# Side-chain changes in a minibinder against Holliday junction resolvase

The binder covered a patch of Holliday junction resolvase formed by strands and their flanking helices and loops, where acidic and basic side chains surrounded a few nonpolar ones. All structures and effects described here were computed, not measured.

Target sequence: MASPAYNKRKGADWEISLRNEFRELGFDIERLHLNGADDEGDLVIRLDGKFVVIEAKNAKLEPSTFIKQMEDETENFRRNRGLDPEKVEGVVIVKRRGLSWRKALVLTTVERHFGLEGPL

Starting binder, 69 residues: MEVKLEDVKKFAAFGGMKPIPDVPDEIDDEFSKKKVEHRKRTGKDMTEEERIKTMTDLLEESGEFKVVR

Predicted complex (target, then binder):
């Protein structure tokens, strides 16, 4: 069974890889580091006046857990910056073993994917 | 309007990902463009000092803000 240190290093390597790959494509992307606050996600892209918060996973697929974490971290990111909800989105990016970073899984919800958010 | 240098420093420390209150999105968008252009041209990230100077210049060139200590 892999050690906690190995899993932490594996996760950090995935984050660094994603940041570097997105930067090569010209995205404005940064790694997020908490300074005593709630987790705000792993990476953020600034795009078209919005922030896309990324939860990066290099681990066994746990979709409900990953989405919940991403939603909580995205809300922390939004709240800590005083941003309106329409200015921030969240996604999960899950590494697929042995495949290009471009073949990674994007996890989101039906609501976010089809733009069904907003007042009922 | 006045913007404190410490707020510009905080903005720079977060790579421009923590907006300064009351500064319009247009200025943040232009900062983002300059950051991406810098990396493309030089192969390196702006330093924190370069971010501070870039954002200070953008704020003051807008004619709407002055950066103060």
């Amino acid at each position: 069974m892999a050690s906690p240190a190995y899993n932490k290093r594996k996760g950090a390597d995935w984050e660094i890889s994603l940041r570097n790959e997105f930067r090569e494509l010209g995205f404005d992307i940064e790694r997020l580091h908490l300074n005593g606050a709630d987790d705000e996600g792993d990476l953020v892209i600034r795009l078209d006046g919005k922030f896309v918060v990324i939860e990066a996973k290099n681990a066994k697929l746990e979709p409900s857990t990953f989405i919940k974490q991403m939603e909580d971290e995205t809300e922390n990111f939004r709240r800590n910056r005083g941003l309106d909800p329409e200015k921030v989105e969240g996604v999960v990016i899950v590494k697929r073993r042995g495949l290009s970073w471009r073949k990674a899984l994007v996890l989101t919800t039906v609501e976010r994917h089809f733009g069904l958010e907003g007042p009922l | 309007m006045e913007v404190k240098l410490e707020d510009v420093k905080k903005f720079a420390a977060f790579g421009g990902m923590k907006p300064i209150p009351d500064v319009p999105d247009e200025i943040d968008d232009e900062f983002s463009k300059k950051k991406v252009e810098h990396r493309k041209r030089t192969g390196k990230d702006m330093t924190e000092e370069e971010r501070i100077k870039t954002m200070t210049d953008l704020l003051e060139e807008s004619g709407e803000f002055k950066v103060v200590r």

Met17, in a binder loop, lay across target Val44, Phe51 and their charged neighbours, while the binder's second helix ran past target Arg46, Asp28 and Arg23. Each mutant was built from and compared with the reference, the best design up to that point. Changes always refer to binder residues.

## 1. Gly15 to Asn

Changing Gly15 to Asn ranked better, and this mutant became the reference. Glycine in this loop had only grazed target Glu30, whereas asparagine rested against it. Binder Asp25 and Asp29 also gained hydrogen bonds to target Arg46 and Gly49, so the benefit may have included a resettling of the interface.

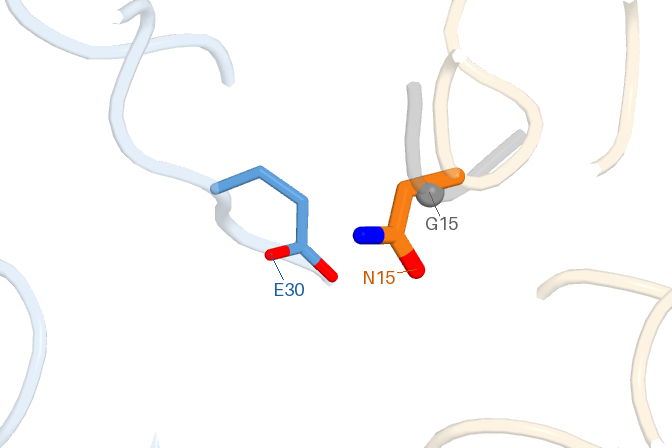
Gly15 to Asn beside target Glu30, with the old side chain gray, the new one orange and target residues blue. Throughout, dashed lines are the polar contacts of just the one model drawn; only those that persist from model to model count as bonds in the text.

## 2. Lys33 to Arg

The predicted effect of Lys33 to Arg was neutral, and the reference stood. Neither side chain at this second-helix position made lasting contact with the target, which probably explains the tolerance.

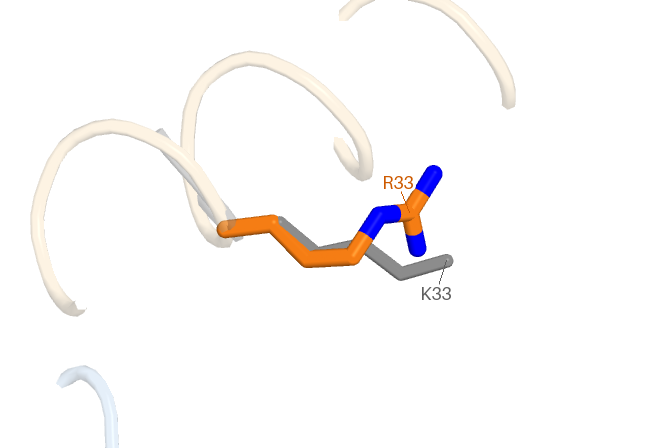
Lys33 to Arg, with no target residue near enough to draw.

## 3. Lys18 to Gln, Ser32 to Arg, Val36 to Gln

Together, Lys18 to Gln, Ser32 to Arg and Val36 to Gln ranked far worse. Arg32 formed a salt bridge with target Asp28 but brought positive charge close to target Arg46, which lost its bridge to binder Asp29. Both glutamines made only glancing contact, where Lys18 had leaned on target Arg81 and Val36 on target Gly26 and Asp28. Repulsion and looser packing may both have contributed.

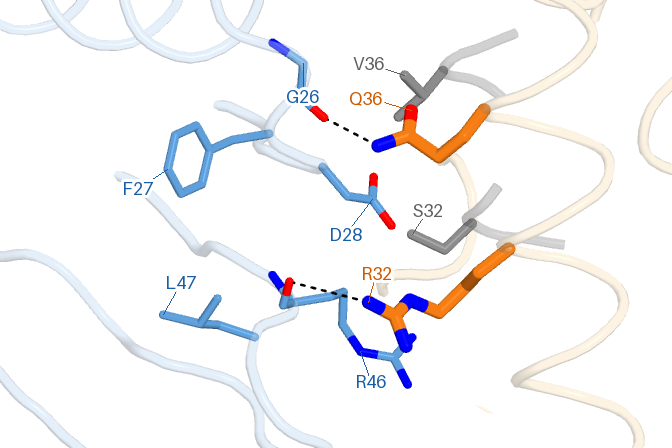
Ser32 to Arg and Val36 to Gln near target Gly26, Asp28 and Arg46.

## 4. Met17 to Phe, Asp29 to Asn, Phe65 to Tyr

Combining Met17 to Phe, Asp29 to Asn and Phe65 to Tyr was predicted to impair binding. Phe17 retained most of methionine's contacts but not that with target Arg46. Neutral Asn29 offered the same arginine a hydrogen bond in place of a salt bridge, while strand position 65 stayed out of the interface. A weaker hold on target Arg46 was a plausible cause.

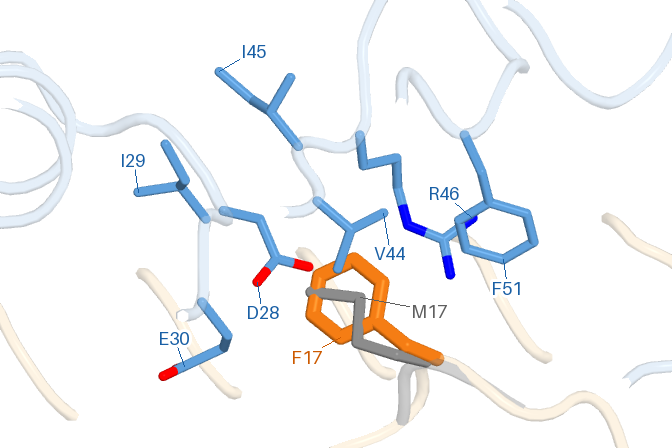
Met17 to Phe among target Asp28, Glu30, Val44, Arg46 and Phe51.

## 5. Asn15 to Arg, Met17 to Val, Arg39 to Gln

The mutant carrying Asn15 to Arg, Met17 to Val and Arg39 to Gln ranked far worse. It could not be placed reliably on the target, so its contacts were unknown. Short, branched valine might have failed to span the surface that methionine covered, but that change was not isolated.

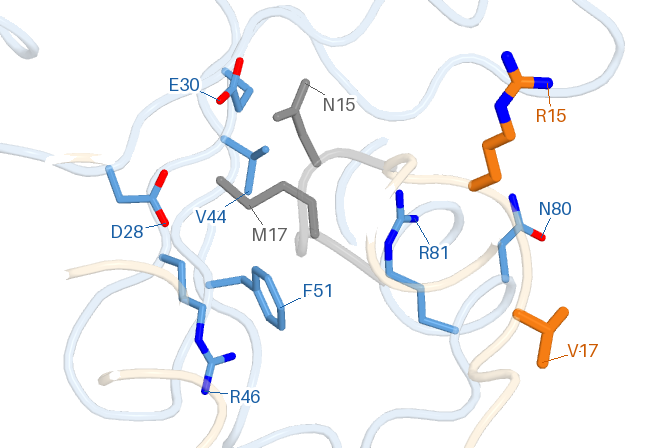
Met17 to Val and Asn15 to Arg, laid onto the reference pose near target Glu30, Val44 and Phe51.

## 6. Lys18 to Phe, Asp28 to Glu

Lys18 to Phe with Asp28 to Glu had a positive predicted effect, and both were carried forward. In the loop, Phe18 extended the contact from target Arg81 to Asn80 and removed a positive charge beside that arginine. On the second helix, the longer Glu28 formed a salt bridge with target Arg46, which aspartate had hardly reached. Either change could have supplied the gain.

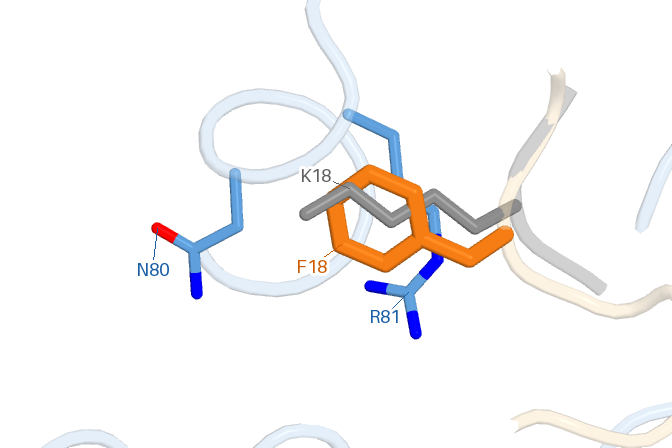
Lys18 to Phe against target Asn80 and Arg81.

## 7. Phe18 to Leu, Asp22 to Pro, Glu28 to Gln

Introducing Phe18 to Leu, Asp22 to Pro and Glu28 to Gln was expected to hurt greatly. Leu18 only brushed target Arg81, and Gln28 lay against target Arg46 and Phe51 without a salt bridge. Pro22 added faint contact with target Arg81 and Gly82. The missing ring or a stiffened loop might have mattered.

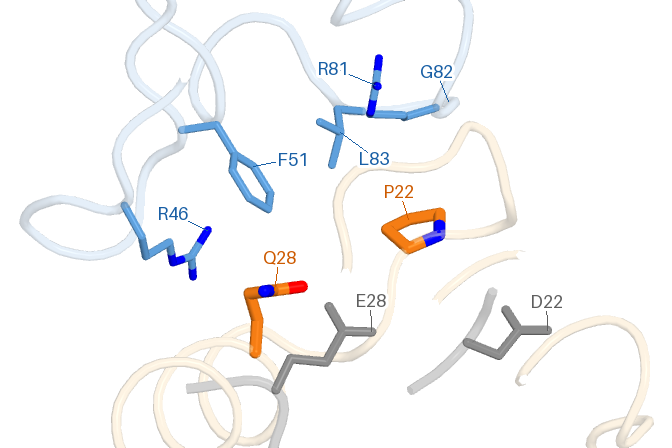
Glu28 to Gln and Asp22 to Pro near target Arg46, Phe51 and Arg81.

## 8. Glu28 to Arg, Ser32 to Gly, Arg39 to His

With Glu28 to Arg, Ser32 to Gly and Arg39 to His, the design ranked worse. Binder Arg28 paired with target Asp28 but faced a like charge in target Arg46. Gly32 gave up serine's hydrogen bond to target Asp28, and His39 scarcely met target Arg23, against which arginine had lain. These losses apparently outweighed the new charge pairs.

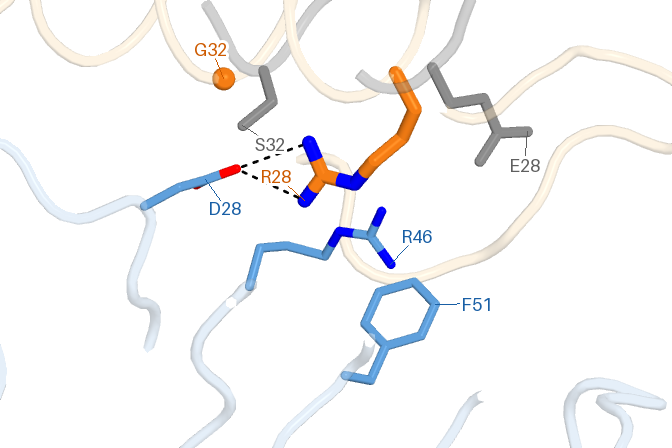
Glu28 to Arg and Ser32 to Gly near target Asp28, Arg46 and Phe51.

## 9. Phe18 to Tyr, Glu28 to Leu, Glu30 to Ala

Phe18 to Tyr, Glu28 to Leu and Glu30 to Ala were together predicted to improve binding, giving a new reference. Tyr18 stayed on target Arg81 and added a hydrogen bond to the backbone of target Asn80. Leu28 traded the salt bridge with target Arg46 for packing, while binder Asp25 formed a bridge to that arginine instead. Binder position 30 had no stable contact before or after. The individual contributions remained unresolved.

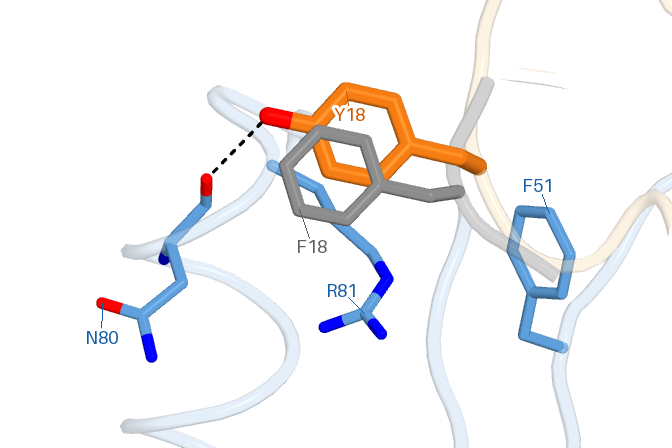
Phe18 to Tyr near target Phe51, Asn80 and Arg81.

## 10. Asn15 to Pro

Asn15 to Pro had a strongly negative predicted effect. Asparagine had rested on and hydrogen-bonded to target Glu30, whereas proline merely skimmed target Asp28. Binder Asp25 also lost its backbone hydrogen bond to target Arg46. Proline restricts the backbone and may have distorted the loop leading into Met17.

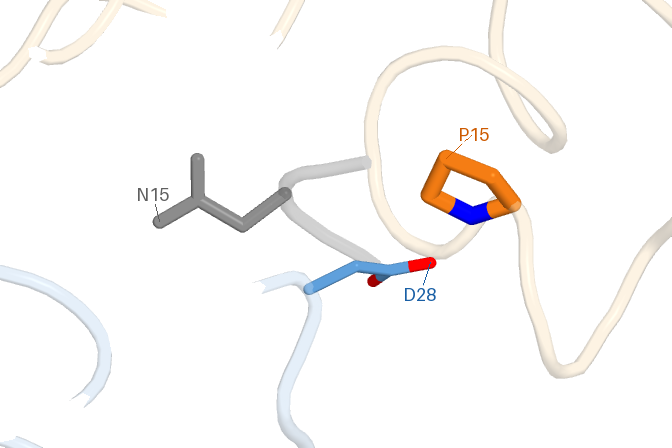
Asn15 to Pro near target Asp28, with the old binder laid onto the new pose.

## 11. Leu28 to Asn

Changing Leu28 to Asn was expected to hurt. Both residues lay against target Arg46, so contact alone did not explain the difference, although binder Asp25 again lost its backbone hydrogen bond. Asparagine may have fitted poorly because it offered the arginine neither leucine's nonpolar surface nor glutamate's charge.

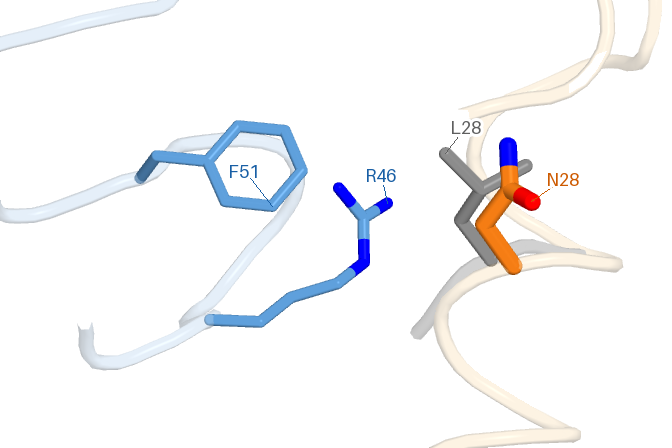
Leu28 to Asn beside target Arg46 and Phe51.

## 12. Lys35 to Pro, Arg39 to Trp, Asp45 to Val

The combination of Lys35 to Pro, Arg39 to Trp and Asp45 to Val ranked far worse. No dependable binding position emerged. The changes removed the charges that had paired Lys35 with target Asp28 and Glu30, and Asp45 with target Arg23. Proline could also have disrupted the second helix.

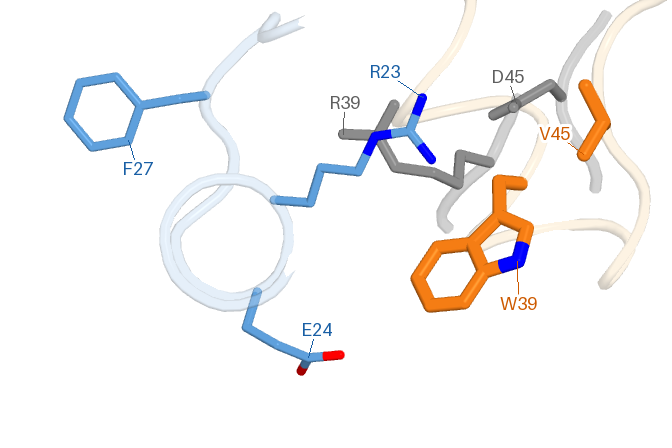
Asp45 to Val and Arg39 to Trp, laid onto the reference pose near target Arg23, Glu24 and Phe27.

## 13. Asn15 to Arg

Asn15 to Arg alone ranked about level with the reference, which was retained. Arginine lost the hydrogen bond to target Glu30 but stayed against it and reached target Leu34, suggesting that this bond was replaceable. Although the background differed, the result pointed to Val17 or Gln39 as the likelier problem in mutant 5.

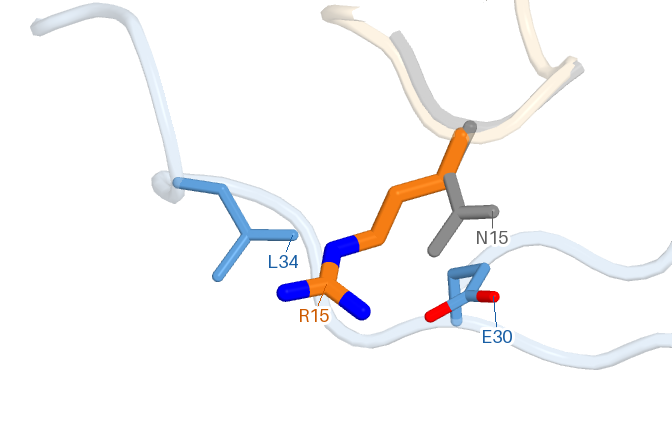
Asn15 to Arg beside target Glu30 and Leu34.

## 14. Asn15 to His, Tyr18 to Glu, Arg39 to Glu

Asn15 to His, Tyr18 to Glu and Arg39 to Glu were jointly predicted to impair binding severely. Glu18 formed a salt bridge with target Arg81, and Glu39 with target Arg19 and Arg23. However, the hydrogen bonds from positions 15, 18 and 39 to target Glu30, Asn80 and Phe27, respectively, disappeared. Exposed salt bridges compete with water and may have been poor compensation.

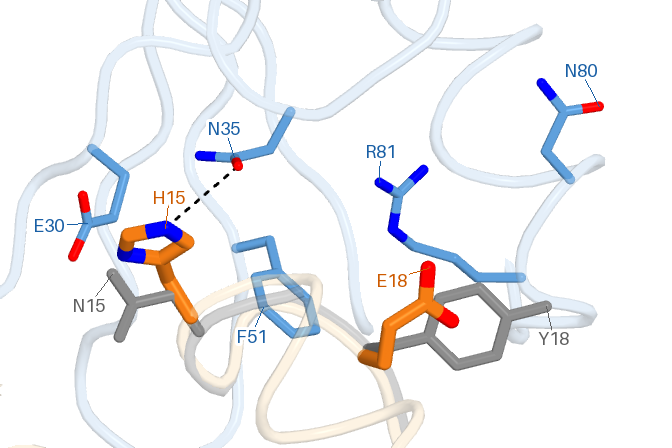
Tyr18 to Glu and Asn15 to His near target Glu30, Asn80 and Arg81.

## 15. Phe14 to Trp, Pro19 to Ile

For Phe14 to Trp with Pro19 to Ile, the predicted effect was strongly negative. Trp14, in the first helix, made fuller contact with target Arg81, while Ile19 left that residue for target Phe51 and Lys87, keeping Leu83. Binder Tyr18 lost its hydrogen bond, and binder Asp25 both its bonds to target Arg46. Added bulk or the loss of proline's rigidity may have shifted the loop.

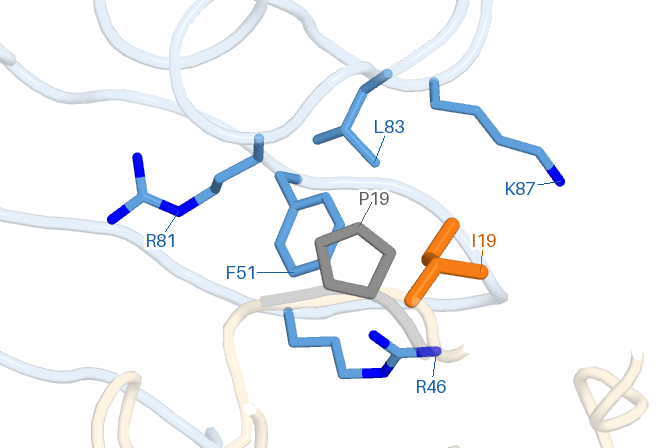
Pro19 to Ile near target Phe51, Arg81, Leu83 and Lys87.

## 16. Met17 to Arg, Tyr18 to Asn, Arg39 to Glu

Met17 to Arg, Tyr18 to Asn and Arg39 to Glu together ranked far worse. The binder's placement was too uncertain to assign contacts. Putting a charge over target Val44 and Phe51, beside Arg46, could have been costly, as could removing the ring at position 18.

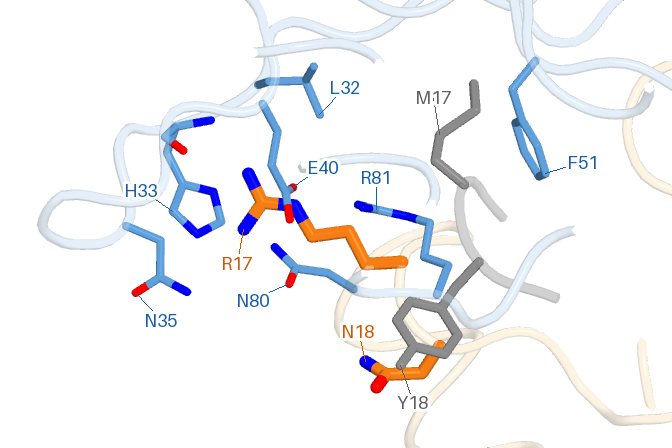
Met17 to Arg and Tyr18 to Asn, laid onto the reference pose near target Phe51, Asn80 and Arg81.

## The best design and the target's preferences

Mutant 9 was the best overall and ranked far better than the start, with a confidently predicted interface. Its net changes were Gly15 to Asn, Lys18 to Tyr, Asp28 to Leu and Glu30 to Ala.

Final binder: MEVKLEDVKKFAAFNGMYPIPDVPDEILDAFSKKKVEHRKRTGKDMTEEERIKTMTDLLEESGEFKVVR

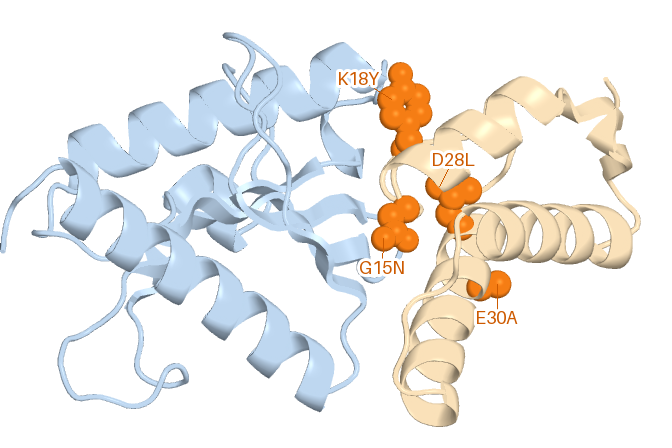
The final complex, with the target pale blue, the binder pale orange and the changed side chains as orange spheres.

The predictions favored a binder loop with Asn or Arg at 15 against target Glu30, flexible, nonpolar Met17 over target Val44 and Phe51, an aromatic ring at 18 on target Arg81, and Pro19 beside it. On the second helix, they favored acidic Asp25 and Asp29 with nonpolar Leu28 around target Arg46. Small, polar Ser32, nonpolar Val36 and basic Lys35 met target Asp28, and Lys35 also paired with target Glu30. Arg39 and the loop residue Asp45 covered target Arg23.

The predictions disfavored Pro at 15 and Asn at 28. On weaker evidence from combined changes, they also disfavored replacing Met17 or Arg39, adding positive charge near target Arg46, and trading existing packing and hydrogen bonds for new salt bridges.